Tuning a nanobody against a bacterial nitroreductase domain

The target, a bacterial nitroreductase domain-containing protein: MNVSDAIRLKRAIRQFKDIPLPDDVVAAILNAGRRAQSSKNTQPWHFIAIRDKVVLQSLAECGPWAGHLVGAALGVALVSEDPSQRFQILFDLGQAAAYMQLAAWELGVGTCPATIYEPDRARQVLGFPPELQLRFALSFGYPLEEDRLTTPPMKGGRRTFDEVVHWDKW

The starting binder, a nanobody (VHH) of 118 residues: QVQLQESGGGLVQAGGSLRLSCAASGSVFGIIGMGWYRQAPGKEREFVAAISNGGIPFYADSVKGRFTISRDNAKNTVYLQMNSLKPEDTAVYYCAVALLSADPDLYWGQGTQVTVSS

Predicted starting complex, target first:
Amino acid sequence: MNVSDAIRLKRAIRQFKDIPLPDDVVAAILNAGRRAQSSKNTQPWHFIAIRDKVVLQSLAECGPWAGHLVGAALGVALVSEDPSQRFQILFDLGQAAAYMQLAAWELGVGTCPATIYEPDRARQVLGFPPELQLRFALSFGYPLEEDRLTTPPMKGGRRTFDEVVHWDKW
Amino acid sequence: QVQLQESGGGLVQAGGSLRLSCAASGSVFGIIGMGWYRQAPGKEREFVAAISNGGIPFYADSVKGRFTISRDNAKNTVYLQMNSLKPEDTAVYYCAVALLSADPDLYWGQGTQVTVSS
Repeated sequence: MNVSDAIRLKRAIRQFKDIPLPDDVVAAILNAGRRAQSSKNTQPWHFIAIRDKVVLQSLAECGPWAGHLVGAALGVALVSEDPSQRFQILFDLGQAAAYMQLAAWELGVGTCPATIYEPDRARQVLGFPPELQLRFALSFGYPLEEDRLTTPPMKGGRRTFDEVVHWDKW
Repeated sequence: QVQLQESGGGLVQAGGSLRLSCAASGSVFGIIGMGWYRQAPGKEREFVAAISNGGIPFYADSVKGRFTISRDNAKNTVYLQMNSLKPEDTAVYYCAVALLSADPDLYWGQGTQVTVSS
């Protein structure tokens, strides 16, 4: 699958097969995130890679919409300094997350972001330092329905090119 | 797919209470969580409260201590007890449900009006 096909087909996958991801697949996904661009090359991210089902279940309870982590083969928590202190951190984390998700999709791995609503509870679960923050995690796994990797979305599309692109000014 | 019906809205004086409910029916297998958002005229829809399938509640800072969320899993129903209501709580309140199989991320109810007069 080339980059253009991955960008066109990528969508949230929340239901996964109960099959572990091979170590080389996990490494490829994490390396994709590590290679992302960042403001001033600050690389503000730390990735907590989670395969333990008990830890995934506990992390899933840190947001009301994060339940897809329970069935994932891999969770990745994107830890950083608090983005409220430097807003470019959130932009940089978004690039790393997008790279990981596209790399996973090329490898036949489904993925979905999860918002962490209770970061203090997530700190208790994952053990990251009090000066760092967690707002987002990603779930990864082989899709329960494999045809969702290659079938275009039936709903949720994108606004048209002309709706979102403004030339030279607004 | 999933159908959501909110009830319990209305007009109330500041300092008063209301209890909202939302029943989910239809294709309700794989519910991740249920909750409430609200939208005042001219503003974006904002998070109010939600409860996970495991029963863990989550609240926006603006409602902590005043609102209590609960659910009845047997009825696929979520409740929002709103106490010490303020005029700034005036909005349309929307039930939201996340499903594992869903496209989109959240399903929305039609909304119920809450009006708090001073």

The site on the target was mostly loops, with a few helical residues at its edges. It included an uncharged stretch running through Cys62, Gly63, Pro64 and Trp65, with His68 and Tyr117 nearby. It also offered acidic Glu61 and Glu118, and basic Arg11, Arg14, Arg121, Arg148 and Lys155. Residues are numbered sequentially along each chain, without an antibody numbering scheme.

In the starting model, the binder's Ile32, Tyr37, Ala50, Ala98 and Leu106 gathered around target Trp65. Its CDR2 loop reached the glutamates, while CDR3 lay against Arg11, Arg14 and Arg148. Every structure here was computed, and every outcome was judged from those models rather than measured. Each trial made substitutions in the best binder so far, called the parent, and was compared with it.

In trial 1, the CDR2 substitution I56R was predicted to improve binding. The binder's isoleucine had only grazed target Glu61 and Arg121. The longer, positively charged arginine formed a salt bridge with target Glu118 and packed against Arg121. That brought two positive charges close together, but the new bridge and packing apparently outweighed any repulsion. This variant became the parent.

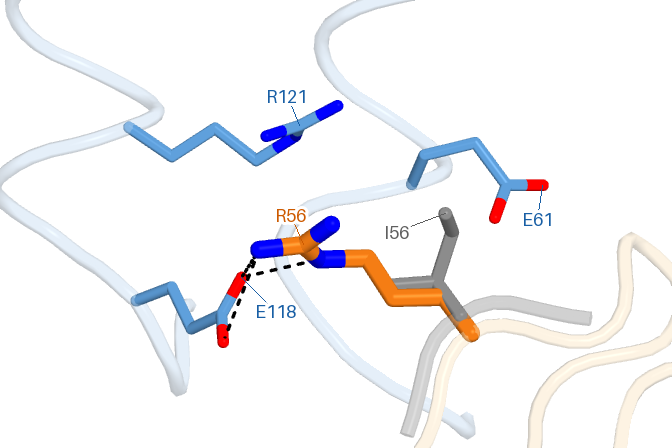
I56R near target Glu61, Glu118 and Arg121, with the old side chain in gray, the new one in orange and target residues in blue. Each close-up shows one of several predicted models, with close polar atoms joined by dashes; some don't hold up in repeat predictions, and the text doesn't count them.

Trial 2 combined G35N in CDR1 with G54L and F58Y in CDR2, and was computed to be strongly unfavorable. The variant could not be placed on the target with confidence. In the parent, the two glycines lightly touched target Trp65 and Glu61, respectively, while Phe58 lay against target Cys62, Gly63, Pro64, Tyr117 and Glu118. All three substitutions added atoms, so crowding was plausible, but none could be singled out. The parent was kept.

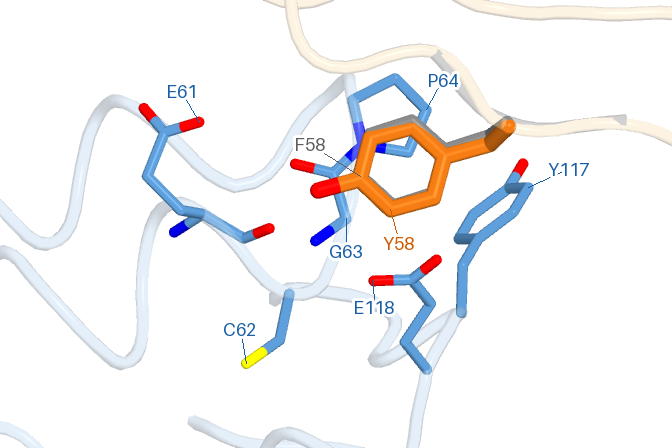
F58Y, with the variant laid onto the earlier design's pose, beside target Glu61, Cys62, Gly63, Pro64, Tyr117 and Glu118.

Trial 3 introduced A96P at the base of CDR3, which was disfavored by the calculation. Proline packed against target Trp65 where alanine had made only glancing contact, but the binder's Tyr37 lost its hydrogen bond to that tryptophan. Proline constrains the backbone and may have disturbed its neighbors. The substitution was dropped.

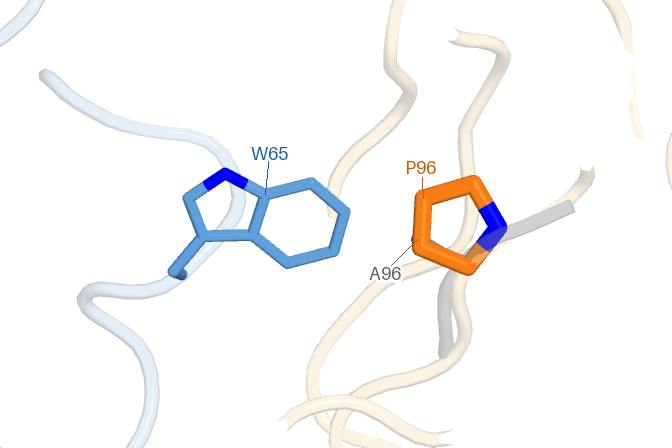
A96P beside target Trp65.

Trial 4 paired R56I with L100G and S101P in CDR3, and was predicted to be very harmful. No reliable complex emerged. The substitutions removed the arginine that bridged to target Glu118 and the leucine that rested on target Arg14, Gln15 and His68, and put a rigid proline in place of a marginally involved serine. Since the starting binder had docked with Ile56, the CDR3 changes probably contributed. The parent stayed.

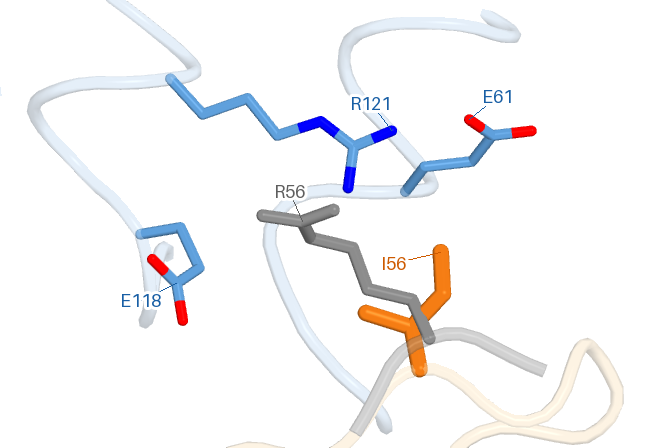
R56I near target Glu61, Glu118 and Arg121.

In trial 5, G54A, A102T and L106I together were predicted to be harmless, with no clear gain. Binder position 54 still brushed target Glu61, and isoleucine packed on target Trp65 as leucine had. Position 102 kept its hydrogen bond to target Arg14, which made sense because that bond used the backbone. The substitutions were not carried forward.

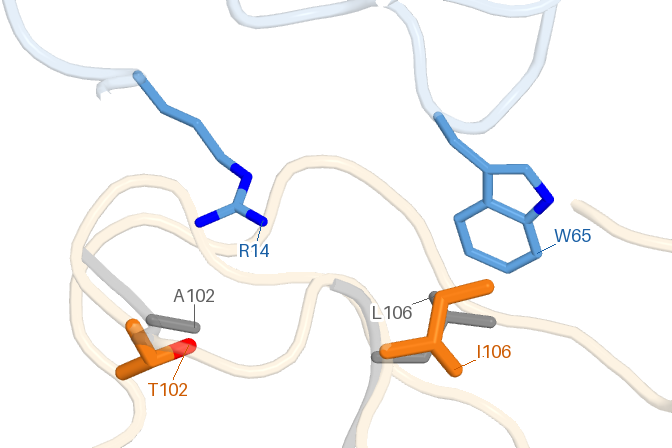
A102T and L106I with target Arg14 and Trp65.

Trial 6 tested F58W alone, and it was predicted to impair binding severely. The binder's phenylalanine had fitted between the target's Cys62 to Pro64 stretch and its Tyr117 and Glu118. With tryptophan, the model found no dependable binding arrangement. Both side chains are aromatic, so the larger double ring was probably the wrong shape for this space. Phe58 remained.

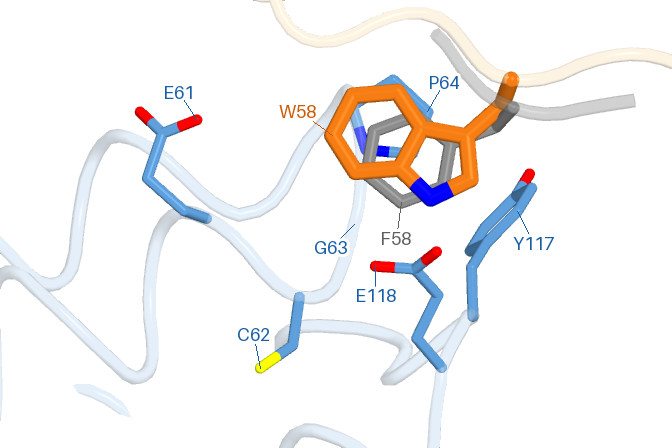
F58W among target Glu61, Cys62, Gly63, Pro64, Tyr117 and Glu118.

Trial 7 made A98F, L106F and Y107F in CDR3, a set computed to be unfavorable. Binder Phe98 reached beyond target Trp65 to Arg14 and His68, Phe106 stayed on Trp65, and position 107 gave up a faint contact with target Lys155. Elsewhere, binder Ile32 came off Trp65, Leu100 came off Arg14, and Asp103 lost its salt bridge to target Arg148. The added bulk seemed to displace existing contacts, and the parent was retained.

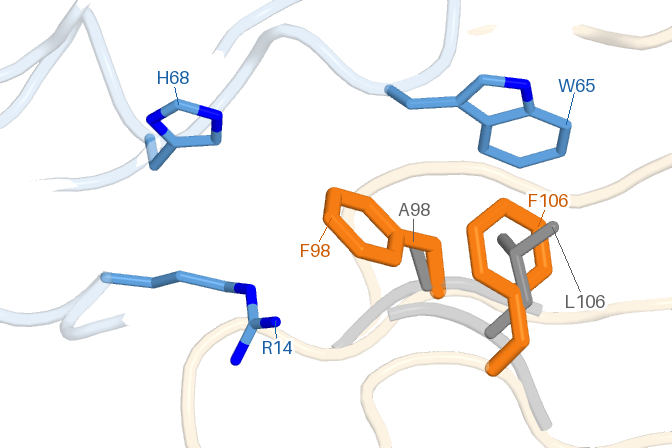
A98F and L106F with target Arg14, Trp65 and His68.

Trial 8 brought together N53G, A98S and L106F, and was favored by the calculation. Binder position 53, in CDR2, had no consistent target contact before or after. Ser98 and Phe106 packed on target Trp65 like their predecessors, and binder Asp103 lost its bridge to target Arg148, so the contacts did not explain the gain. Phe106 had now appeared in both a losing and a winning set, perhaps because its ring fitted better when position 98 was small. All three substitutions entered the parent.

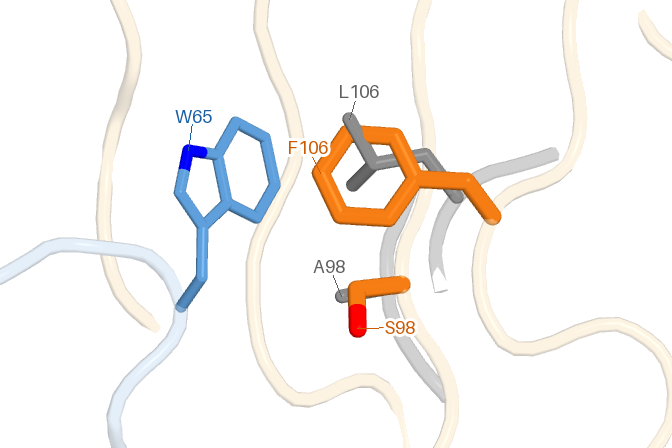
A98S and L106F beside target Trp65.

In trial 9, V28L in CDR1 with A102S and P104L in CDR3 was predicted to be helpful. Binder position 28 still made no lasting target contact, and Ser102 preserved the backbone hydrogen bond to target Arg14. Where proline had skimmed target Lys155, Leu104 packed against it and added a backbone hydrogen bond to Arg14. Binder Asp103 regained its bridge to target Arg148 and framework Phe47 picked up target Pro64, although binder Asp105 lost some packing on Arg14. Removing proline may have let the loop settle, but that substitution was not tested alone. This variant became the parent.

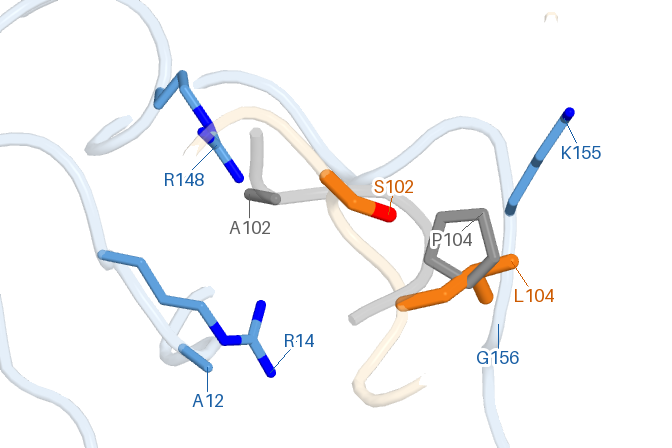
P104L and A102S with target Ala12, Arg14, Arg148, Lys155 and Gly156.

Trial 10 made A96Y, D103N and D105H, which the calculation strongly disfavored. Binder Asp103 had formed salt bridges with target Arg11 and Arg148, whereas neutral asparagine hardly reached Arg148. His105 packed on target Ala12 and Arg14 but traded a salt bridge with Arg14 for a hydrogen bond. Tyr96 packed on target Trp65, while binder Tyr37 and Phe47 lost packing and Ser102 lost its backbone bond. Removing negative charge from this basic patch was a likely cost, though the tyrosine may have contributed. The parent was unchanged.

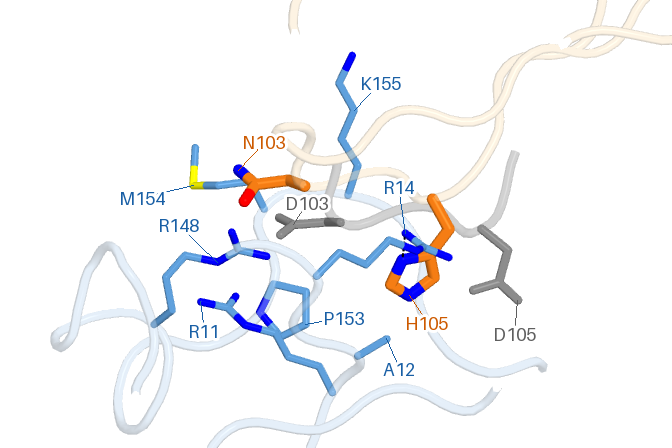
D103N and D105H with target Arg11, Ala12, Arg14, Arg148, Pro153, Met154 and Lys155.

The single substitution in trial 11, F106W, was predicted to be harmful. The new ring still lay on target Trp65, but binder Tyr37 no longer packed there and binder Phe47 left target Pro64. The larger side chain may have nudged the framework away. Phe106 was kept.

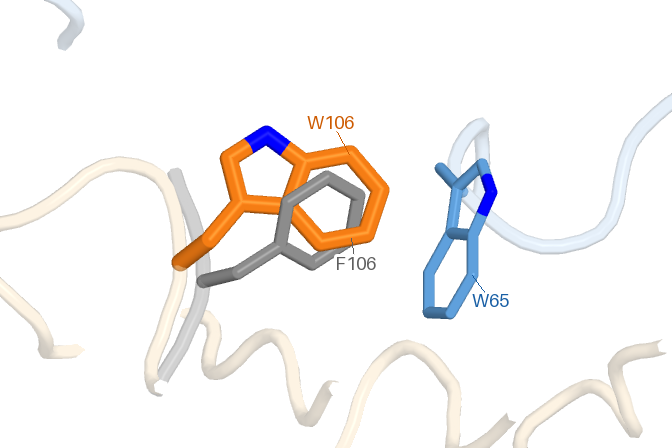
F106W beside target Trp65.

Trial 12 changed CDR3 with L99E, S101L and F106M, and was computed to be highly unfavorable. Binder Glu99, like the leucine before it, only brushed target Arg14 and formed no salt bridge. Leu101 gained packing on target Gln15 while binder Leu100 lost it. Met106 stayed on target Trp65, but the framework packing of Tyr37 and Phe47 again disappeared. The blame could not be divided, and the set was discarded.

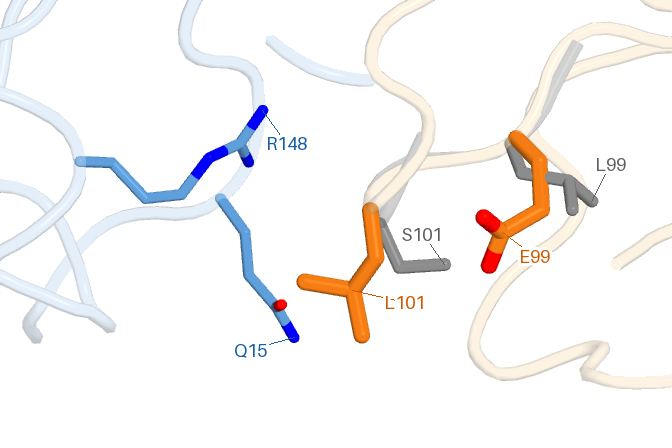
S101L and L99E with target Gln15 and Arg148.

In trial 13, F58I, D105V and F106M were predicted to impair binding greatly. The variant had no trustworthy placement on the target. It gave up the ring lying against target Pro64 and Tyr117, the charge paired with target Arg14, and the ring on target Trp65. Any of these losses could have mattered. The parent stood.

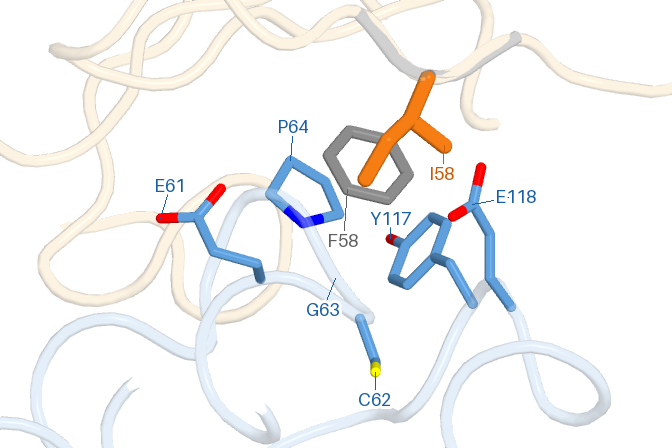
F58I, with the variant laid onto the earlier design's pose, beside target Glu61, Cys62, Gly63, Pro64, Tyr117 and Glu118.

Trial 14 made G54T, which was computed to be roughly neutral. Threonine packed against target Glu61 and hydrogen-bonded to it, where glycine had scarcely touched it. However, binder Ser52 lost its own bond to Glu61 and Phe47 came off target Pro64, so gains and losses appeared to cancel. Gly54 stayed.

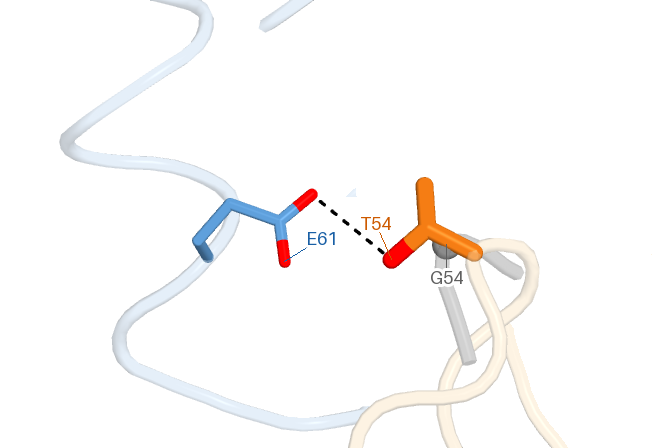
G54T beside target Glu61.

In trial 15, the CDR1 substitution G33V was predicted to be very harmful. The binder's glycine had sat just within reach of target Pro64 and Trp65, and with valine no convincing complex formed. A branched side chain may have lacked room, or may have distorted the loop. The parent was kept.

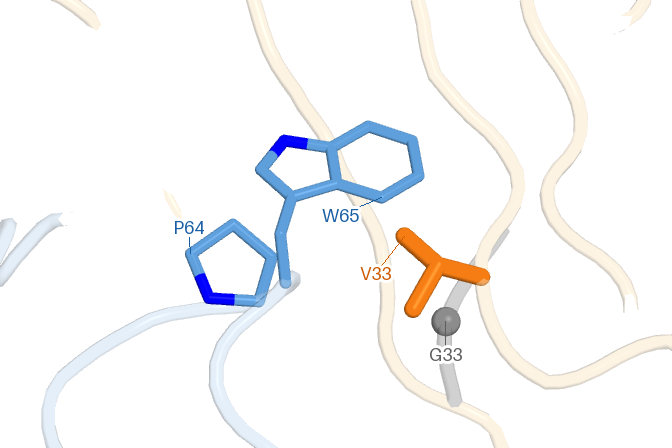
G33V near target Pro64 and Trp65.

The best design overall came from trial 9 and carried V28L, N53G, I56R, A98S, A102S, P104L and L106F. Its interface was modelled with confidence, and its predicted binding was far better than that of the starting binder.

The final sequence: QVQLQESGGGLVQAGGSLRLSCAASGSLFGIIGMGWYRQAPGKEREFVAAISGGGRPFYADSVKGRFTISRDNAKNTVYLQMNSLKPEDTAVYYCAVSLLSSDLDFYWGQGTQVTVSS

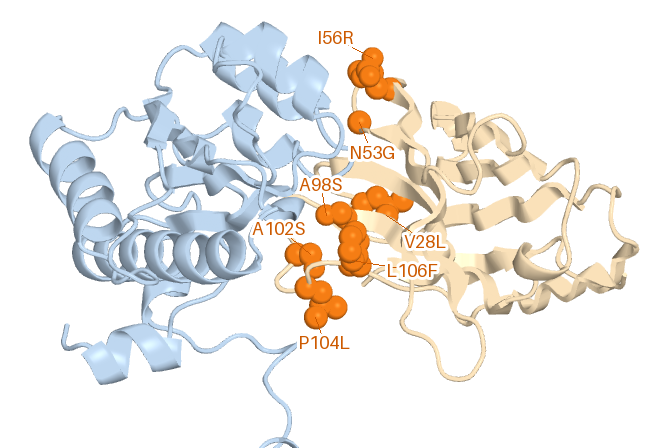
The whole final complex, with the target in pale blue, the binder in pale orange and the side chains that differ from the start as orange spheres.

The predictions favored a binder that fitted closely around target Pro64 and Trp65, using Ile32, Tyr37, Phe47, Ala50, a small residue at 98 and a leucine or phenylalanine at 106. They favored keeping Phe58 against target Pro64 and Tyr117, Gly33 beside Pro64 and Trp65, and Leu100 on target Gln15 and His68. Around this core, they favored complementary charges: binder Arg56 for target Glu118, Asp103 for target Arg11 and Arg148, and Asp105 for target Arg14. The best design also held Arg14 through backbone hydrogen bonds from positions 102 and 104, with Leu104 resting on target Lys155. Binder positions 54 and 102 tolerated small substitutions.

The changes to avoid, according to the predictions, were tryptophan at binder positions 58 or 106, valine at 33 and proline at 96. Bulk at 98 and loss of the CDR3 aspartates also looked costly, though they were tested only in combinations. Added contacts tended not to pay when they displaced ones the binder already had.